# Substitutions in an antibody Fv against a Streptobacillus UPF0033 protein

The target is a UPF0033 domain-containing protein from Streptobacillus, or possibly one domain of it.

Target sequence: MIEECFGEICPIPFLKFEKIFKEINTGENFTIIVDHSCAKVKIENFCKNKNIRFKIFEPINGIWEITVWK

Starting Fv: VH: DVHLQESGPGLVKPSQSLSLTCYVTGYSITSEYLWTWIRQFPGNKLEWMGYIDDDGDTIYNPSLKNRISITRDTSKNQFFLKLNSVTAEDTASYYCAAFNRRASPESDYWGQGTTLTVSS VL: QIVLTQSPAIMSASPGEKVTLTCSASSTIHPVFIYWYQQKPGSSPKLWIYSASNLASGVPARFSGSGSGTSYSLTISSLEAEDGASYFCHQQLYLSITFGGGTKLEIK

Co-folded model of the target and the binder:
Amino acid sequence: MIEECFGEICPIPFLKFEKIFKEINTGENFTIIVDHSCAKVKIENFCKNKNIRFKIFEPINGIWEITVWK
Amino acid sequence: DVHLQESGPGLVKPSQSLSLTCYVTGYSITSEYLWTWIRQFPGNKLEWMGYIDDDGDTIYNPSLKNRISITRDTSKNQFFLKLNSVTAEDTASYYCAAFNRRASPESDYWGQGTTLTVSS
Amino acid sequence: QIVLTQSPAIMSASPGEKVTLTCSASSTIHPVFIYWYQQKPGSSPKLWIYSASNLASGVPARFSGSGSGTSYSLTISSLEAEDGASYFCHQQLYLSITFGGGTKLEIK
Repeated sequence: MIEECFGEICPIPFLKFEKIFKEINTGENFTIIVDHSCAKVKIENFCKNKNIRFKIFEPINGIWEITVWK
Repeated sequence: DVHLQESGPGLVKPSQSLSLTCYVTGYSITSEYLWTWIRQFPGNKLEWMGYIDDDGDTIYNPSLKNRISITRDTSKNQFFLKLNSVTAEDTASYYCAAFNRRASPESDYWGQGTTLTVSS
Repeated sequence: QIVLTQSPAIMSASPGEKVTLTCSASSTIHPVFIYWYQQKPGSSPKLWIYSASNLASGVPARFSGSGSGTSYSLTISSLEAEDGASYFCHQQLYLSITFGGGTKLEIK
């Protein structure tokens, strides 16, 4: 599952992230794509603080592809 | 420069498994690339099959997920494709490729491809 | 699960003509994830355009790419004989990598 949040500022991408993460099952994954650093940092910090496995990929400066495993 | 070369049997019988090796030189397979298998059918269509990333994590095309396995041997700098239960529809040219994870004017490297025929 | 549709499968044009190849996505995708490949018979595909509009190294300036949302195109401003090839659009995300069906461009 892939969710694009282009042009969306905090808290909207984070709220979408939380909704998707709650709805998926253990062993599933998704990608959320953001273009605002505040959204990237907030999702990253949430994953770190909750010990959630994630990968962040920046194909071009200012666009972050965040893949998360439950 | 990264160089990739496919090696495999050329011919496989229906219901058997195909196994291919990608030999990689010029760069480590632990580098930040997606180490990818792609096939091209008669009639020219390309299909992404899956990859193993720099961390050793695999992502597969959902259409193949029940039949495909991609693995690697970092000590030999090789990665492998196994496709189970093949049929004539799996006849194709098989490529290994390294896809750069960053957008770049020189974003990928491809092997020459190897033709695999499924025939009794 | 993104499907990329390229139509027509075969196109013919004469040297000097402007040619536009199209790629339609089954859902909205940001241009940053859209790529184009050129493939000549007997060779592996080559990166031609990255992030929808940026030319790969060595690609002639007569090529350009554009698009957004679900609609992307590759344009050749003045066709040359060497441009005869198959052209594939491609989308690359960590969880999903797909190719379009390709358009074979034949030179009259």

The site spans target strand residues Lys55 to Glu58 and Glu65 to Trp69, the loop between them and neighbours such as Phe6 and Arg53. Numbering is sequential along each chain; binder residues are marked VH or VL, and unmarked residues are the target's. All structures and outcomes are computed predictions, untested by experiment.

## VH p.Arg102Phe, VL p.Val32Phe and VL p.Tyr94Phe

VH Arg102 hydrogen-bonds to the Glu58 backbone, and VL Val32 rests on Ile60. VL Tyr94 hydrogen-bonds to Lys55 and Glu65 and lies against Thr67 and Trp69. One would expect this candidate to bind far more weakly than its parent, the starting Fv. No reliable pose emerges; lost hydrogen bonds or crowding at Ile60 could be responsible.

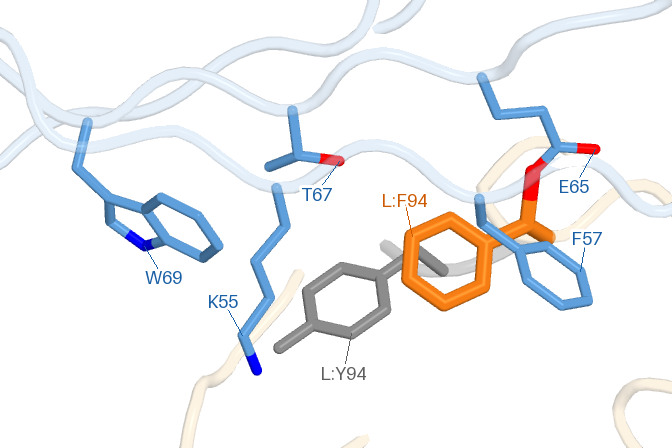
VL p.Tyr94Phe near Lys55, Thr67 and Trp69, with the old side chain gray, the new orange and target residues blue. Dashes in these pictures mark polar contacts in a single prediction; some don't hold up in repeat predictions, and the text doesn't count them.

## VH p.Asp57Tyr, VL p.His30Trp and VL p.Leu93Ala

VH Asp57 forms salt bridges with Arg53 and Lys55, VL His30 contacts Glu4, Phe6 and Ile63, and VL Leu93 meets Ile2. These substitutions greatly hurt predicted binding. The new contacts are uncertain, though removing an acid beside basic target residues is plausibly costly.

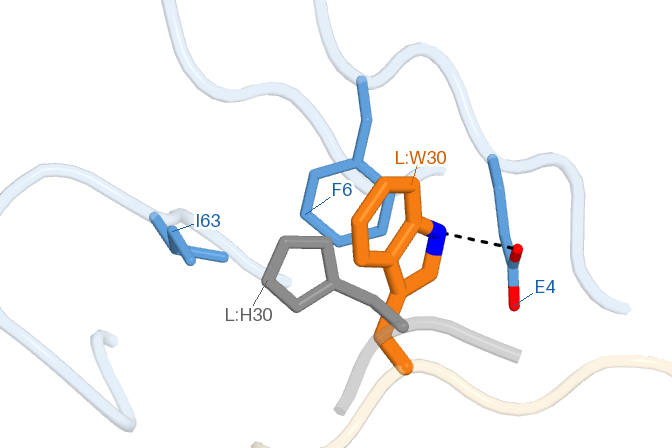
VL p.His30Trp beside Glu4, Phe6 and Ile63.

## VH p.Arg101Gly and VL p.Gln92Arg

VH Arg101 lies against Phe57, while VL Gln92 has no lasting target contact. The candidate's modelled interaction gains strength, and it becomes the parent.

VH Gly101 makes no stable contact, VL Arg92 grazes Glu65, and VH Leu34 now meets Phe57. Hydrogen bonds from VH Ala103 to Pro59 and VL Tyr94 to Lys55 disappear, as does VL Val32's contact with Ile60. The contacts do not readily explain the gain.

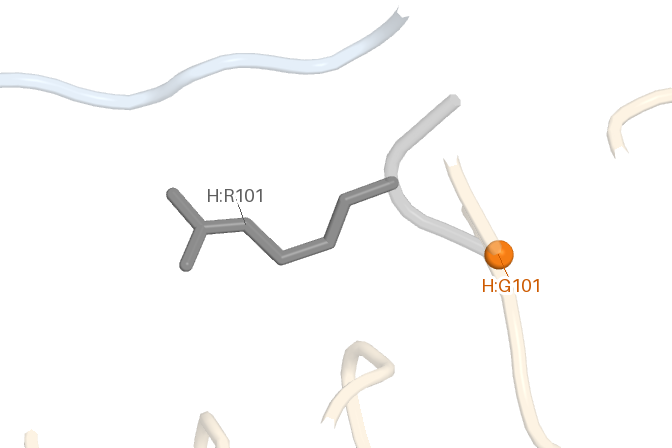
VH p.Arg101Gly, with the old binder laid onto the new pose and no target residue close enough to draw.

## VH p.Ile59Glu and VH p.Arg102Gln

VH Ile59 has no persistent contact, and VH Arg102 now rests on Glu58. This candidate's predicted binding is far weaker than the parent's. Its placement is unresolved, but both substitutions make the binder more negative, which may be unfavorable near Glu58.

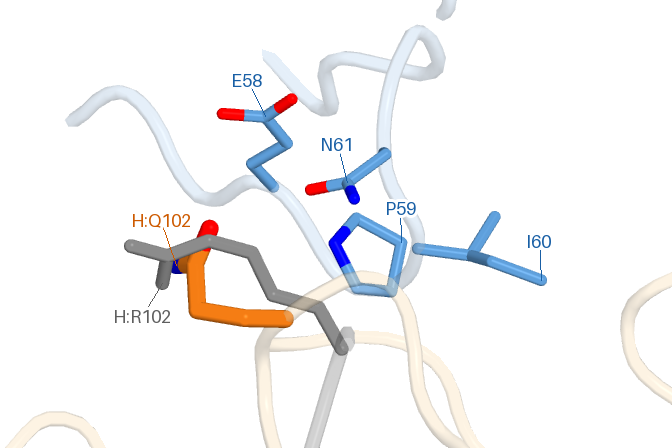
VH p.Arg102Gln laid onto the parent's pose, near Glu58 and Pro59.

## VH p.Asp57Leu and VL p.Tyr94Arg

VH Asp57 pairs with Lys55. VL Tyr94 lies against Lys55 and Phe57, with a backbone hydrogen bond to Glu65. The substitutions render the binder far less potent in the prediction. No dependable pose results, and removing an acid while adding a base may repel Lys55.

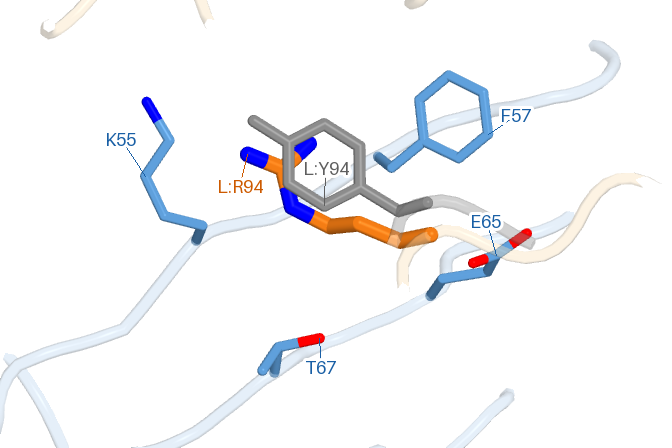
VL p.Tyr94Arg beside Lys55, Phe57 and Glu65.

## VH p.Leu34Phe and VL p.Tyr94Arg

VH Leu34 and VL Tyr94 both touch Phe57, the tyrosine also reaching Lys55 and Glu65. With these substitutions, the binder is predicted to grip far worse. The geometry is uncertain; the recurring arginine is a suspect, although crowding by phenylalanine is also possible.

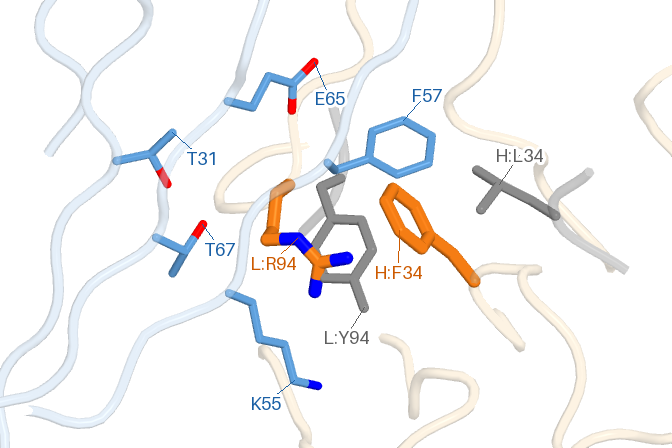
VL p.Tyr94Arg and VH p.Leu34Phe around Lys55 and Phe57.

## VH p.Asp55Glu, VL p.Tyr94Arg and VL p.Leu95Phe

VH Asp55 forms a salt bridge with Lys55, which VL Tyr94 also touches, and VL Leu95 sits on Thr67. One would expect this candidate to bind far more weakly than the parent.

VH Glu55 keeps the salt bridge, and VL Phe95 still meets Thr67. VL Arg94 retains the Phe57 and Glu65 contacts but puts positive charge beside Lys55. Repulsion would fit every candidate carrying this arginine, though none isolates it.

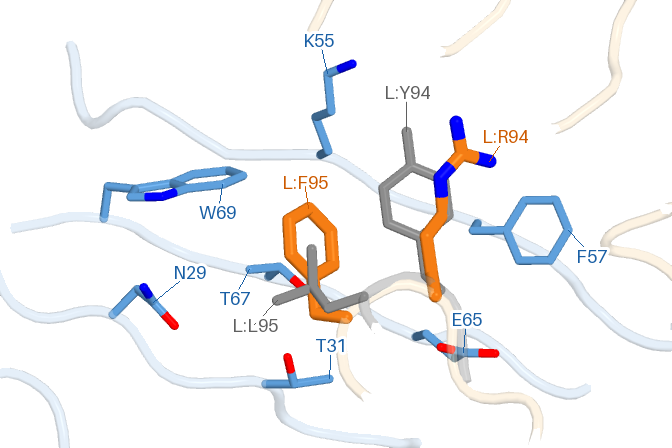
VL p.Tyr94Arg and VL p.Leu95Phe near Lys55, Phe57 and Thr67.

## VL p.His30Tyr and VL p.Leu95Thr

VL His30 touches Phe6 and makes a backbone hydrogen bond to Glu4, while VL Leu95 covers Thr67. The pair severely hurts computed binding. No trustworthy pose shows why, but threonine offers less nonpolar surface and tyrosine needs more room.

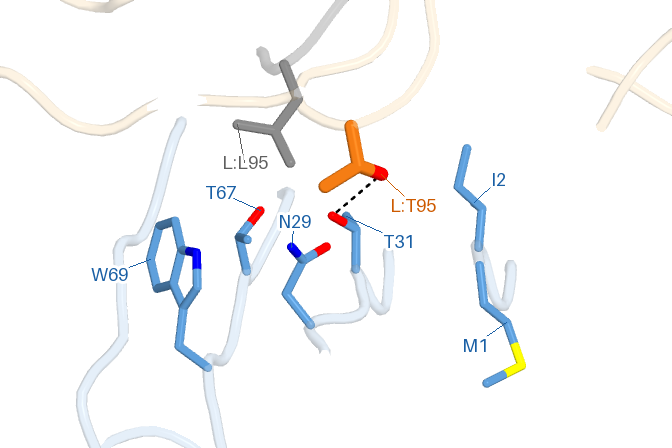
VL p.Leu95Thr near Thr31, Thr67 and Trp69.

## VH p.Arg102Gly and VL p.Tyr94Ile

VH Arg102 leans on Glu58, and VL Tyr94 contacts Lys55, Phe57 and Glu65. The modelled interaction loses much of its strength against the parent. New contacts cannot be assigned. Glycine removes the side chain beside Glu58 and may loosen CDR-H3, but either substitution could be responsible.

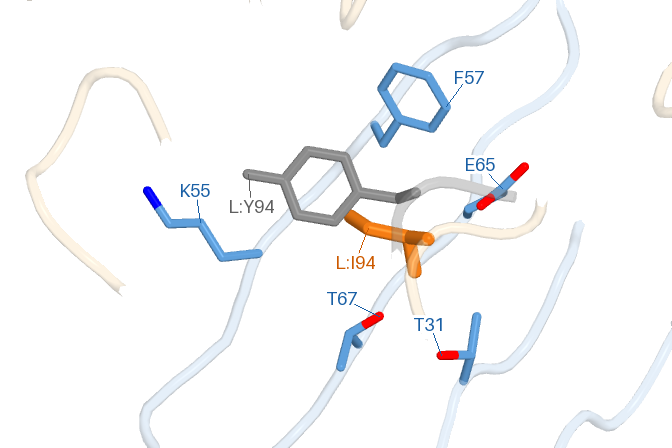
VL p.Tyr94Ile near Lys55, Phe57 and Glu65.

## VH p.Ala103Ser and VL p.Tyr94Ile

VH Ala103 only brushes Asn61, while VL Tyr94 sits against Lys55 and Phe57. Predicted binding for this candidate is far weaker than the parent's. No settled pose emerges, and the effect of a polar serine cannot be separated from that of isoleucine.

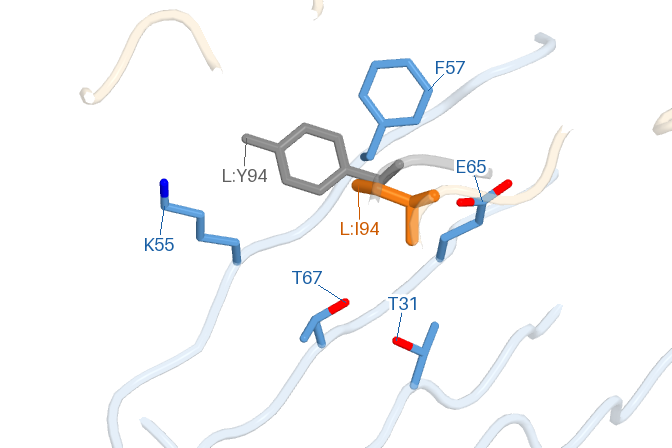
VL p.Tyr94Ile with Lys55, Phe57 and Thr67.

## VL p.Ile29Glu and VL p.Arg92Leu

VL Ile29 lightly touches Glu4, as VL Arg92 does Glu65. The substitutions render the binder far less potent in the model. The pose is unresolved, but adding an acid and removing a base near target glutamates probably worsens the charge match.

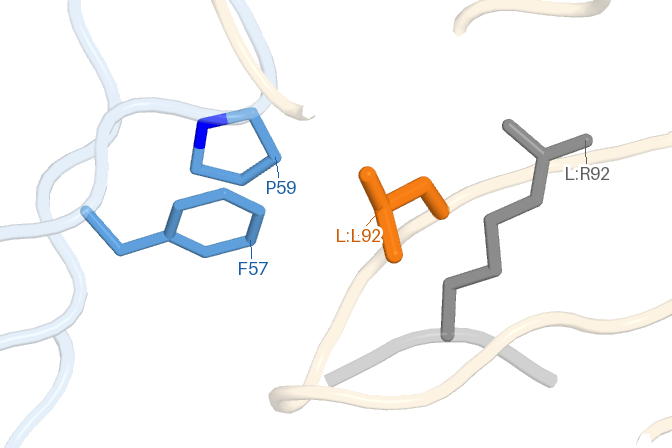
VL p.Arg92Leu near Phe57 and Pro59.

## VL p.Leu93Thr and VL p.Tyr94Ile

VL Leu93 skims Ile2, Ile33 and Glu65, and VL Tyr94 contacts Lys55, Phe57 and Glu65. With both substitutions, the binder is predicted to grip better, and it becomes the parent.

VL Ile94 nestles against Lys55, Ile56, Phe57, Glu65, Ile66 and Thr67, keeping the backbone hydrogen bond to Glu65. VL Thr93 grazes Phe57 and Glu65, VL Leu95 reaches Trp69, and VH Asp55 loses its salt bridge. A compact, branched side chain appears to fit these strands. Since the same isoleucine fares badly in earlier candidates, it may need VL Thr93, or their CDR-H3 substitutions may be harmful.

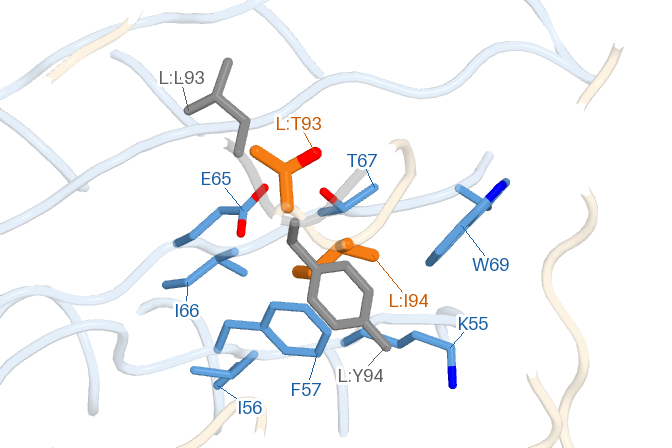
VL p.Tyr94Ile and VL p.Leu93Thr beside Lys55 to Phe57 and Glu65 to Thr67.

## VL p.Ser51Ala and VL p.Leu95Phe

VL Ser51 hydrogen-bonds to the Pro59 backbone, and VL Leu95 lies on Thr67 and Trp69. One would expect this candidate to bind far more weakly than the parent. Its placement is unreliable; the missing hydroxyl, the bulkier ring or both may be responsible.

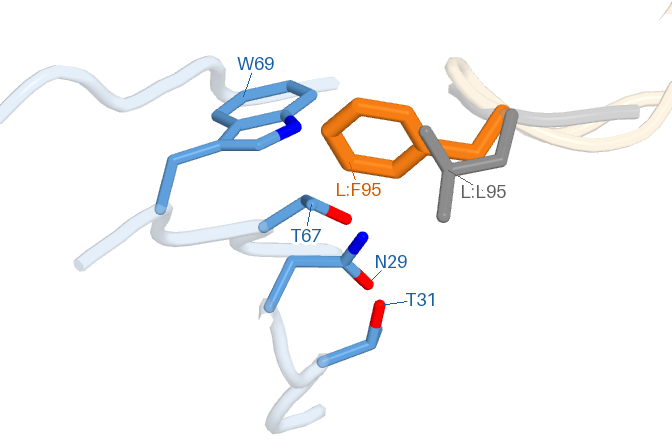
VL p.Leu95Phe laid onto the parent's pose, near Thr67 and Trp69.

## VH p.Leu34Asp, VH p.Ser107Gly and VL p.Ile97Val

VH Leu34 touches Phe57, whereas VH Ser107 and VL Ile97 make no lasting target contact. Together the substitutions help predicted binding, and all are carried forward.

VH Asp34 forms a salt bridge with Lys55, while the other new residues still lack stable contacts. VH Tyr51 now meets Lys55, VH Ala103 meets Pro59, and VL Phe33 meets Phe57. The new charge pair is a plausible cause, although its companions may act through loop shape.

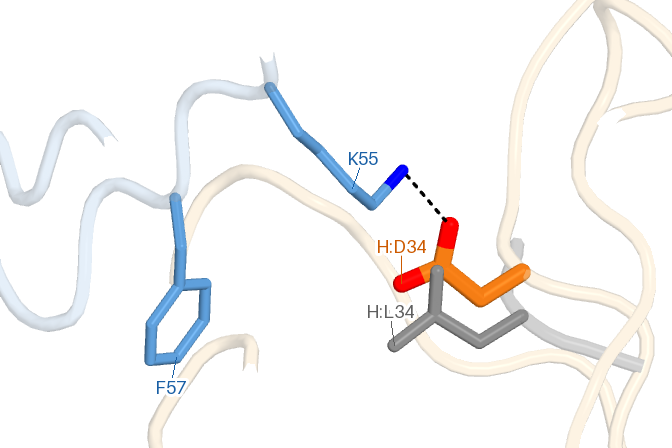
VH p.Leu34Asp beside Lys55 and Phe57.

## VH p.Asn100Met, VH p.Ala103Leu and VL p.Ile94Thr

VH Asn100 brushes Phe57, VH Ala103 touches Pro59 and shares a backbone hydrogen bond with Glu58, and VL Ile94 spans both strands. The computed interaction loses much of the parent's strength. No credible pose remains; leucine may crowd the backbone pairing, and threonine may weaken nonpolar packing.

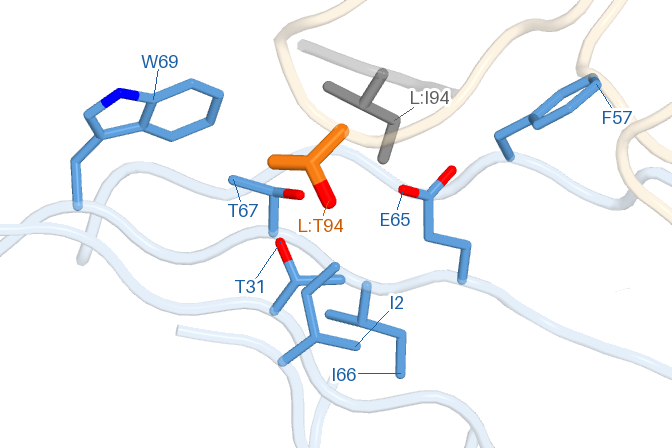
VL p.Ile94Thr laid onto the parent's pose, near Phe57, Glu65 and Thr67.

## The resulting Fv and what the target favors

The best design carries VH p.Leu34Asp, p.Arg101Gly and p.Ser107Gly with VL p.Gln92Arg, p.Leu93Thr, p.Tyr94Ile and p.Ile97Val. It is predicted to bind far better than the starting Fv, through a confidently modelled interface.

Final Fv: VH: DVHLQESGPGLVKPSQSLSLTCYVTGYSITSEYDWTWIRQFPGNKLEWMGYIDDDGDTIYNPSLKNRISITRDTSKNQFFLKLNSVTAEDTASYYCAAFNGRASPEGDYWGQGTTLTVSS VL: QIVLTQSPAIMSASPGEKVTLTCSASSTIHPVFIYWYQQKPGSSPKLWIYSASNLASGVPARFSGSGSGTSYSLTISSLEAEDGASYFCHQRTILSVTFGGGTKLEIK

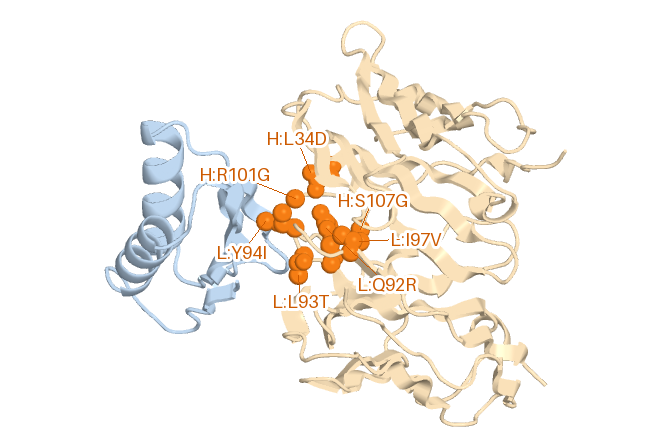
The final complex, with the target pale blue, the binder pale orange and side chains that differ from the start as orange spheres.

The predictions favor acids facing the target's basic residues: VH Asp34 and VH Asp53 at Lys55, and VH Asp57 at Arg53. Across the strands they favor aliphatic side chains, with VL Ile94 alongside VL Thr93 and with VL Leu95 on Thr67 and Trp69. VL Phe33 and VL Arg92 cover Phe57, and VL His30 meets Phe6.

At Glu58, the small VH Gly101 and VH Ala103 pair backbone to backbone with the target, flanking VH Arg102. The hydroxyl-bearing VL Tyr35 and VL Ser51 hydrogen-bond to the Pro59 backbone, while VL Val32 and VL Tyr50 cover Ile60.

The predictions disfavor candidates that put arginine at VL 94 beside Lys55, replace VH Arg102 or VH Asp57, enlarge VH Ala103 or VL His30, or exchange VL Leu95 for phenylalanine or threonine. Because every candidate combines substitutions, these preferences remain inferences at any single position.